# A nanobody against SdhE, edit by edit

A leucine on a helix of the FAD assembly factor SdhE lies where two loops of a designed nanobody meet, touched by an isoleucine from one and a tyrosine from the other. Around it, the site combines greasy helical side chains with loops rich in hydrogen-bonding groups.

The target sequence: MDYFNKTSLTKKLLYQSKNRGCKEIGLILGKFAEKFLANMDAANLADFALILNQNDIDIYDWITSKTAPPSHLNSKVMLQILSFDINNIEA

The starting nanobody: EVQLLESGGGEVQPGGSLRLSCAASGFTISSYIMSWYRQAPGKQREWVSHIYRRGKTSYAESVKGRFTISRDNAKNTLYLQMSSLRAEDTAVYYCARIKLTITGLDYVWGQGTLVTVKP

Backbone model:
Amino acid sequence: MDYFNKTSLTKKLLYQSKNRGCKEIGLILGKFAEKFLANMDAANLADFALILNQNDIDIYDWITSKTAPPSHLNSKVMLQILSFDINNIEA
Amino acid sequence: EVQLLESGGGEVQPGGSLRLSCAASGFTISSYIMSWYRQAPGKQREWVSHIYRRGKTSYAESVKGRFTISRDNAKNTLYLQMSSLRAEDTAVYYCARIKLTITGLDYVWGQGTLVTVKP
Repeated sequence: MDYFNKTSLTKKLLYQSKNRGCKEIGLILGKFAEKFLANMDAANLADFALILNQNDIDIYDWITSKTAPPSHLNSKVMLQILSFDINNIEA
Repeated sequence: EVQLLESGGGEVQPGGSLRLSCAASGFTISSYIMSWYRQAPGKQREWVSHIYRRGKTSYAESVKGRFTISRDNAKNTLYLQMSSLRAEDTAVYYCARIKLTITGLDYVWGQGTLVTVKP
């Protein structure tokens, strides 16, 4: 049941995206996940899960360009997150 | 219309230096993640470097310490300063703009500029 397991995983990752200790990170990751999560393939879902397992301070520093993401997390999903504009979704 | 135009490629001896330029038109480079990629003959295109929207940079391990990505926002131009060049750096170098759309990442590529490091 790869379809069913993917749906369960995407619901878990959406919850993890929205339920962060830092409100701003939860808003950014939650809105990102609402837009893109359902269309991720298995490799992108795994990469997203790795990013969600990082602490909020590191994620915030990457999104605000205070630090660059480490090479092992510099996936297509990371590029999508860093390109995401919460105020201009259609751009 | 969105265009990227690379220049600055050429032949160089091992240990030499080159600066690649990528003139962008039709968009503001500081609004996007800009990147350099390269493709050696018979190989897949590989990532070299990113410059993120606020100016932080990242590099592939094989070029770290030898290459520097930068941009001039007033000239809307991306650069790659290459030093300590090696034979394995021989490739066509591509400038890329990375944009997130509703369907995923959209890349705009330049035509490429050839860098040859003579053995």

Every structure and every shift in binding here comes from calculation, not experiment. Residues are numbered sequentially along each chain, without an antibody scheme.

That leucine is target L82, and its partners are binder I33 in CDR1 and Y52 in CDR2. The third recognition loop, CDR3, sets L100 and L105 against the neighboring surface. Each candidate is made from the template, the best design so far, and compared with it.

## 1. R54→N

With R54→N in CDR2, computed binding goes down. The arginine rests against target S65 and hydrogen-bonds to the backbone of target T64. Asparagine is shorter and uncharged and may not sustain those contacts, but the candidate cannot be placed reliably enough to tell. The starting design remains the template.

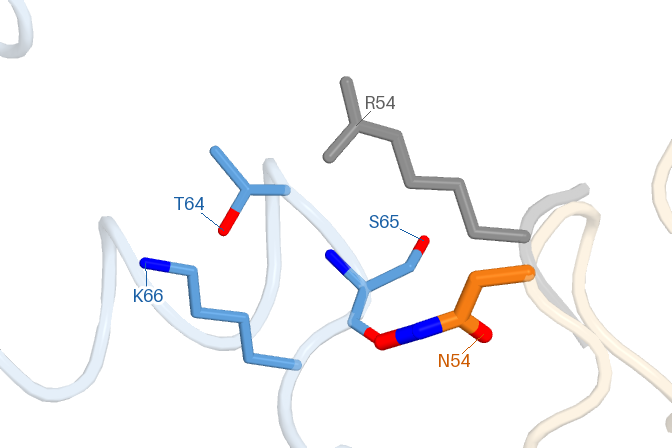
Binder R54→N, with the old side chain gray, the new one orange, and target T64, S65 and K66 blue. Throughout, dashed lines are the polar contacts of just the one model drawn; the text follows the consensus of the predictions, so the two can differ.

## 2. L105→F

The CDR3 edit L105→F is disfavored by the calculation. Leucine lies along a target helix, touching K76, L79 and Q80, whereas the phenylalanine candidate has no well-defined position. Both side chains are hydrophobic, so the ring's bulk or shape is the likelier difficulty. Leucine stays.

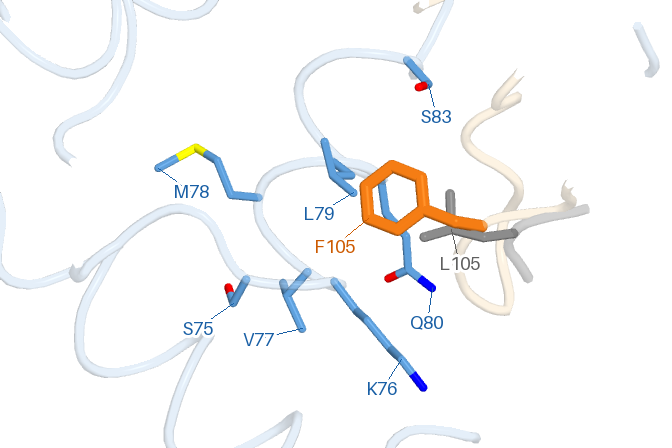
Binder L105→F, laid onto the template's pose, near target K76, L79 and Q80.

## 3. T101→R

T101→R, also in CDR3, ranks far better. Threonine only grazes target F36. Arginine reaches the target's last residue, A91, lying against it and hydrogen-bonding to its backbone, and binder I102 gains contact with A91 too. A long side chain tipped with hydrogen-bond donors seems to tie this loop to the target's tail. This candidate becomes the template.

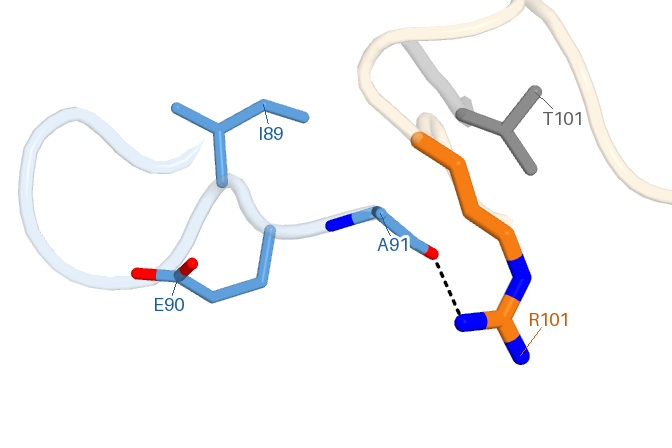
Binder T101→R beside target I89, E90 and A91.

## 4. I33→L and Y107→I

Combining I33→L in CDR1 with Y107→I in CDR3 is predicted to be very damaging. In the template, binder I33 sits against target L79 and L82, while Y107 merely brushes L79. No dependable arrangement emerges for the candidate. The closer involvement of I33 makes its altered branching a suspect, but the edits cannot be separated. Neither is kept.

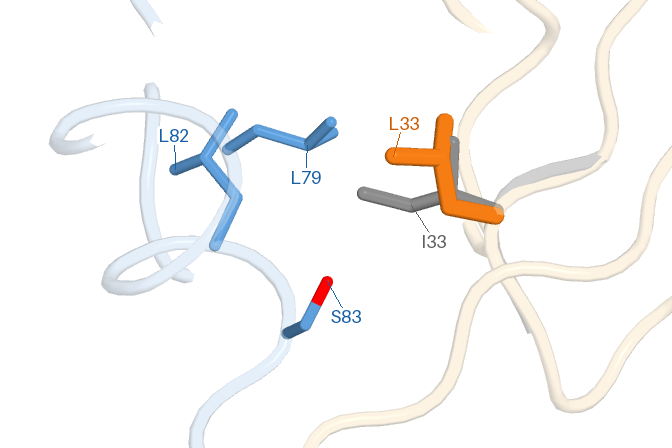
Binder I33→L, superimposed on the template's pose, with target L79, L82 and S83.

## 5. R101→S and I102→T

The candidate carrying R101→S and I102→T in CDR3 ranks worse. Serine gives up the arginine's hold on target A91 and only skims F36. Binder I102 contacts target K35, F36 and A91 and shares a backbone hydrogen bond with E90; threonine scarcely reaches F36 and N39.

Elsewhere, binder Y52 and S58 gain hydrogen bonds to target N74, but I33 loses target L82 and I98 loses target L79. The new polar contacts apparently do not repay the losses, and the template stands.

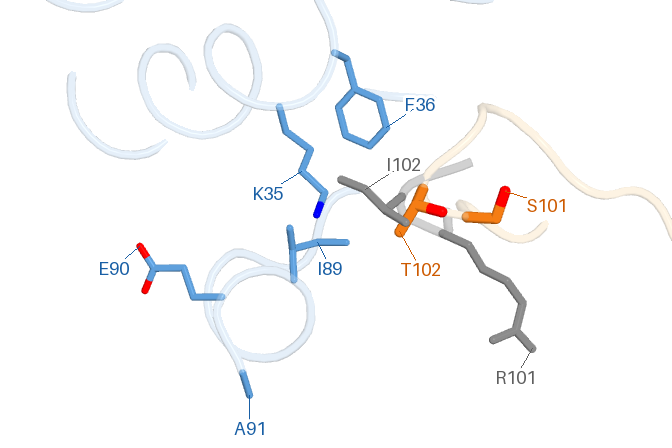
Binder R101→S and I102→T near target K35, F36, I89, E90 and A91.

## 6. H50→L and L100→Y

When H50→L in CDR2 accompanies L100→Y in CDR3, computed binding drops sharply. Binder H50 touches target L79, and L100 nestles among target F32, F36, Q80, S83, F84 and I89. Tyrosine may be too large and polar for this mostly hydrophobic pocket, although the candidate's geometry is unresolved and the histidine's loss could also matter. Both edits are dropped.

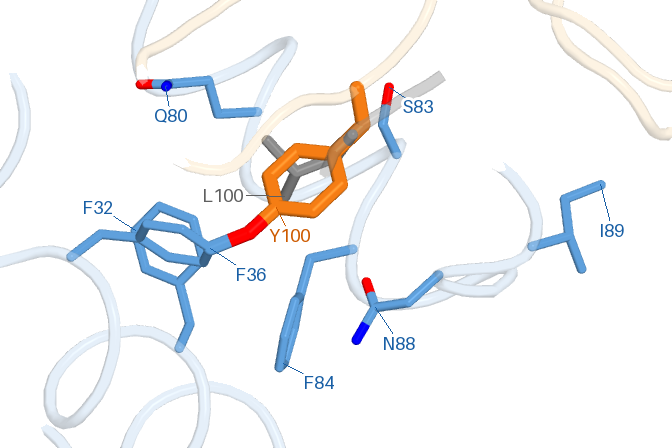
Binder L100→Y among target F32, F36, Q80, S83, F84 and I89.

## 7. R53→V

R53→V in CDR2 is strongly disfavored by the calculation. The arginine hydrogen-bonds to the backbone of target L82, which valine's short hydrocarbon side chain cannot do. That loss plausibly explains why the candidate finds no convincing fit. R53 is retained.

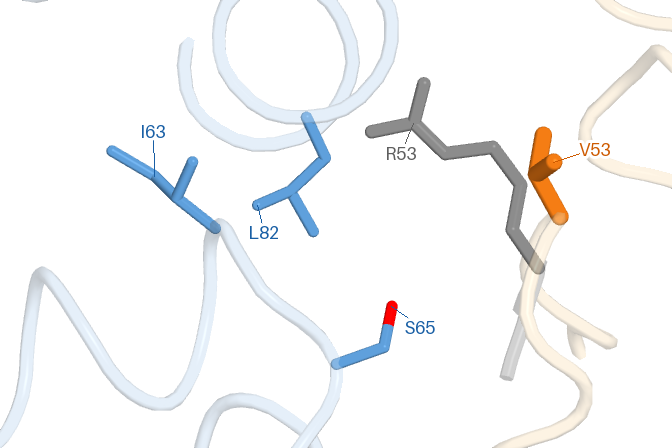
Binder R53→V with target I63, S65 and L82.

## 8. Y52→F

Y52→F, which removes a hydroxyl from CDR2, is computed to be unfavorable. Either ring lies against target A68, P69 and L82, though binder I33 loses contact with target L79 in the candidate. The ring's contacts do not explain the preference for tyrosine, which stays in the template.

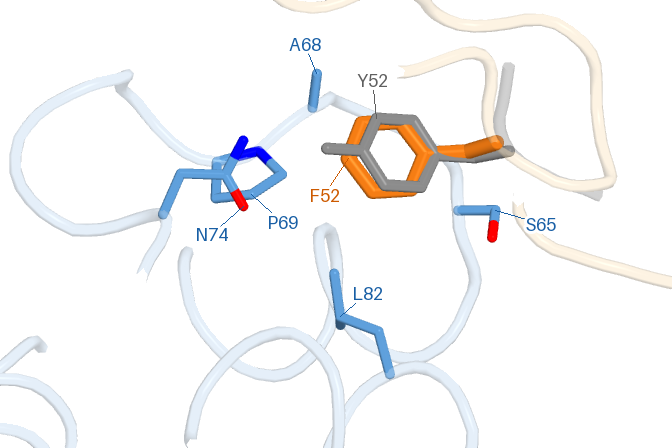
Binder Y52→F beside target A68, P69, N74 and L82.

## 9. Y52→H and I102→M

Together, Y52→H in CDR2 and I102→M in CDR3 rank far worse. In the template, the tyrosine covers target A68, P69 and L82, and the isoleucine bridges target K35 and F36 to the tail. The new contacts cannot be assigned with confidence. A smaller, more polar ring may cover its patch poorly, but this pair alone cannot apportion the blame. The template is unchanged.

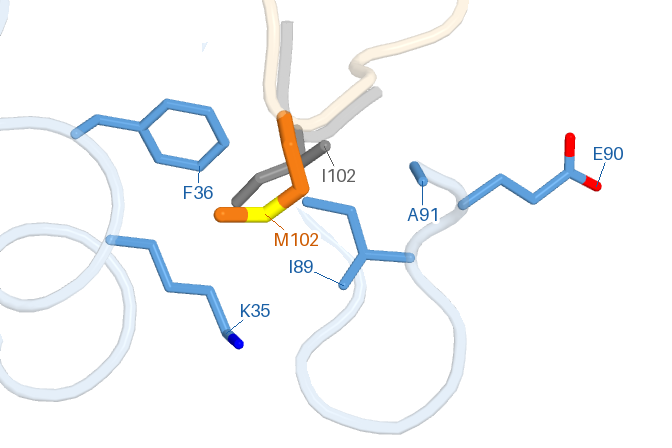
Binder I102→M near target K35, F36, I89, E90 and A91.

## 10. Y52→T

Computed binding falls steeply with Y52→T in CDR2. Threonine has a hydroxyl but probably cannot span the gap from target A68 and P69 to L82 as the ring does, and the complex becomes ill-defined. A hydroxyl alone appears insufficient, and the edit is set aside.

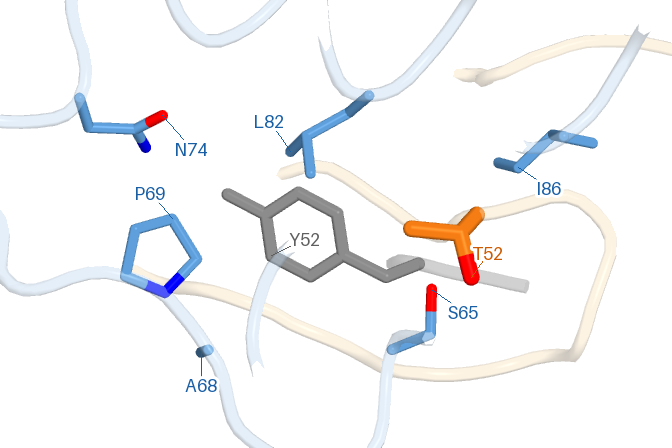
Binder Y52→T with target S65, A68, P69, N74 and L82.

## 11. R54→G and I102→M

R54→G in CDR2, paired with I102→M in CDR3, is favored by the calculation. Glycine surrenders the arginine's contacts with target T64 and S65 and instead hydrogen-bonds to S65 through its own backbone, perhaps helped by its flexibility. Methionine keeps target K35 and A91 and adds I89, but lacks the F36 contact and the backbone bond to E90.

Binder R53 also gains contact with target S83, while R101 loses its hydrogen bond to target A91. Neither edit can be credited alone, and both enter the template. Their success does suggest that histidine was the main liability in candidate 9.

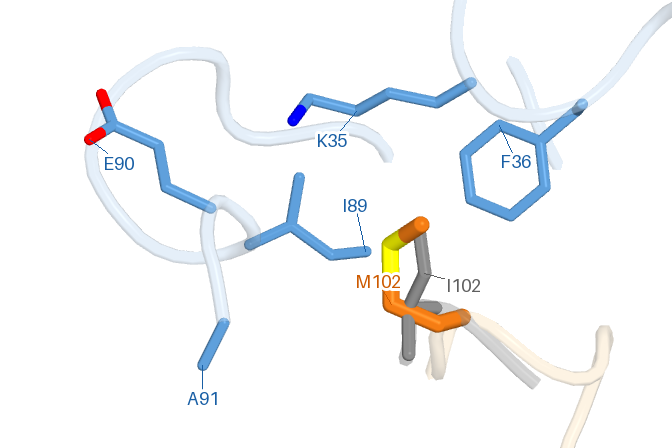
Binder I102→M alongside target K35, F36, I89, E90 and A91.

## 12. G54→V and L100→S

G54→V in CDR2 with L100→S in CDR3 is computed to be highly unfavorable. Valine could restrict the backbone that bonds to target S65, while serine would leave a small polar group where leucine meets target F36, F84 and I89. Either could account for the result, since no trustworthy structure emerges. Neither is carried forward.

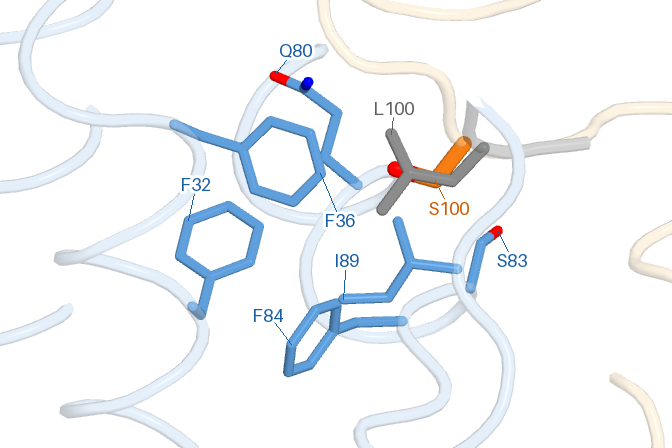
Binder L100→S among target F32, F36, Q80, S83, F84 and I89.

## 13. L105→V

The candidate with L105→V in CDR3 ranks far worse. Leucine reaches target K76, L79 and Q80; valine, shorter and branched nearer the backbone, may fall short, though its placement is uncertain. Taken with candidate 2, this suggests that the helix selects for shape as well as hydrophobicity. L105 remains.

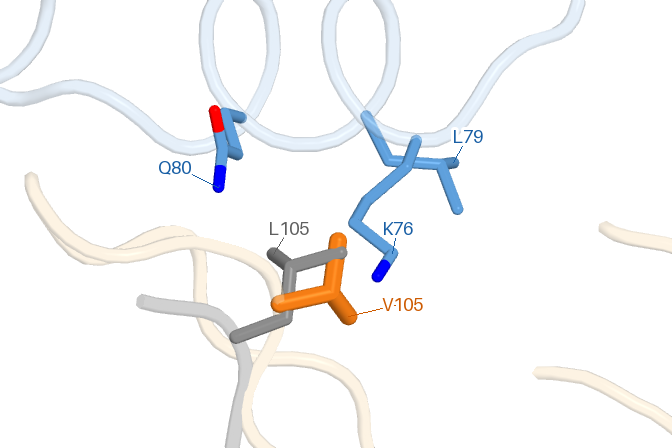
Binder L105→V, laid onto the template's pose, beside target K76, L79 and Q80.

## 14. K56→P

With K56→P in CDR2, computed binding goes up. Lysine lies along target K66, T67 and A68, and proline keeps these while adding S65. Binder R53 gains a backbone hydrogen bond to target S65 and L100 picks up target F32, although R53 loses target S83 and L105 loses target K76. Proline may steady the loop, and removing a positive charge near target K66 may also help. The edit joins the template.

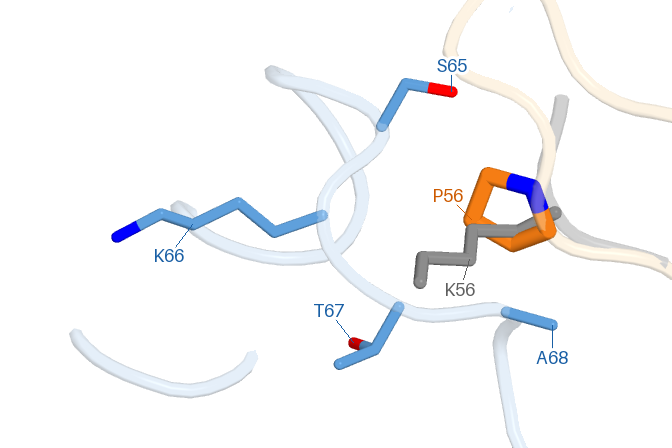
Binder K56→P next to target S65, K66, T67 and A68.

## 15. R53→E and L105→N

The pairing of R53→E in CDR2 and L105→N in CDR3 is predicted to be severely damaging. Glutamate's charged side chain cannot donate the hydrogen bond that arginine gives the backbone of target L82. Asparagine puts an amide where leucine meets target L79 and Q80. Both are plausible causes, but the candidate's orientation is too doubtful to choose between them. The template holds.

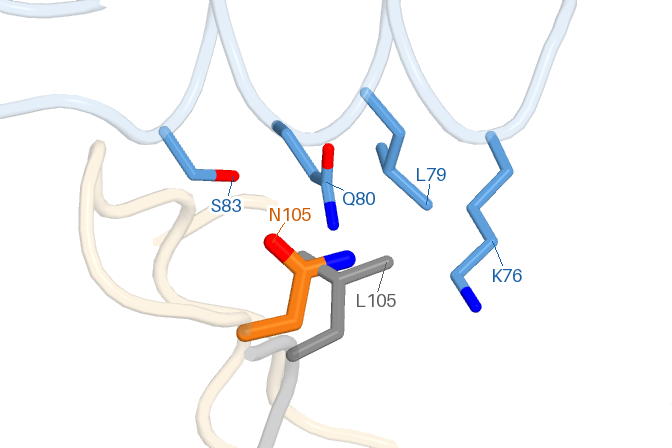
Binder L105→N near target K76, L79, Q80 and S83.

## 16. I33→Q

I33→Q in CDR1 is heavily disfavored by the calculation. Glutamine still touches target L79, but exchanges isoleucine's packing against L82 for a hydrogen bond to its backbone. Binder Y52 gains a bond to target N74 and R53 touches target S83, while H50 loses target L79 and R53 loses its backbone bond to target S65. Added hydrogen bonds again seem a poor trade for nonpolar packing. Isoleucine stays.

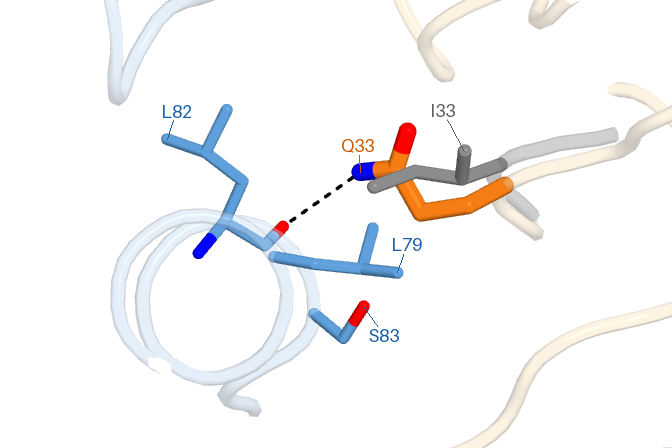
Binder I33→Q with target L79, L82 and S83.

## 17. Y52→R

Y52→R in CDR2 ranks far worse. A flexible, charged chain replaces the ring lying on target A68, P69 and L82, and no clear binding mode remains. This nonpolar patch probably offers little to compensate for burying a charge. The edit is not adopted.

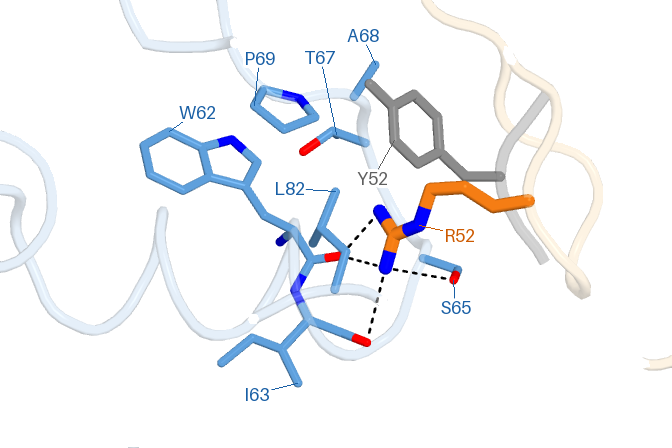
Binder Y52→R near target W62, S65, A68, P69 and L82.

## What SdhE asks of a binder

Candidate 14 is the best design overall. It carries R54→G, K56→P, T101→R and I102→M, and its predicted binding ranks far above that of the start.

Its sequence: EVQLLESGGGEVQPGGSLRLSCAASGFTISSYIMSWYRQAPGKQREWVSHIYRGGPTSYAESVKGRFTISRDNAKNTLYLQMSSLRAEDTAVYYCARIKLRMTGLDYVWGQGTLVTVKP

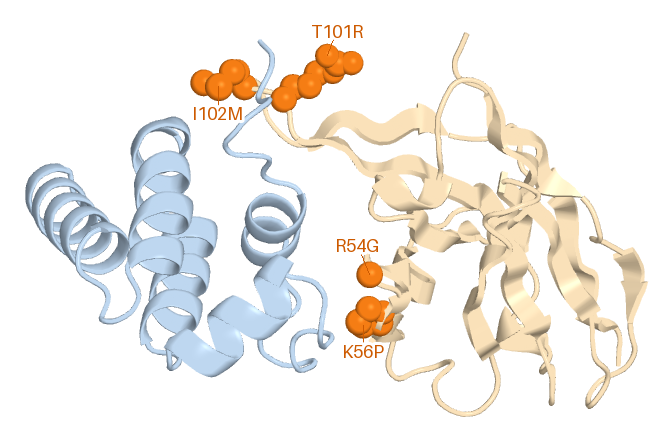
The whole final complex, with the target pale blue, the binder pale orange, and side chains that differ from the start as orange spheres.

In this confidently modelled interface, the predictions favor a closely fitted hydrophobic core. Binder I33 covers target L79 and L82, with binder H50 and I98 also touching L79. Leucine at binder position 105 lies on target L79 and Q80, and leucine at 100 fills the pocket around target F32, F36, F84 and I89. Binder position 52 does best with a large aromatic ring, tyrosine ahead of phenylalanine.

At the edges, the predictions favor hydrogen bonds involving backbone. Binder R53 bonds to the main chain of target L82, while G54 and P56 fit against the target loop from S65 to A68. In CDR3, long side chains engage the target's tail: R101 touches A91 and, like K99, forms a salt bridge with E90. Binder M102 meets target K35, I89 and A91, and in the final model shares a backbone bond with E90. G54 and M102 are supported only as a pair.

The calculations argue against removing the ring at binder position 52, replacing the arginine at 53, making the core polar, or exchanging L105 for a larger or smaller hydrophobe. They favor preserving the core's shape and seeking gains along the target's loop and tail.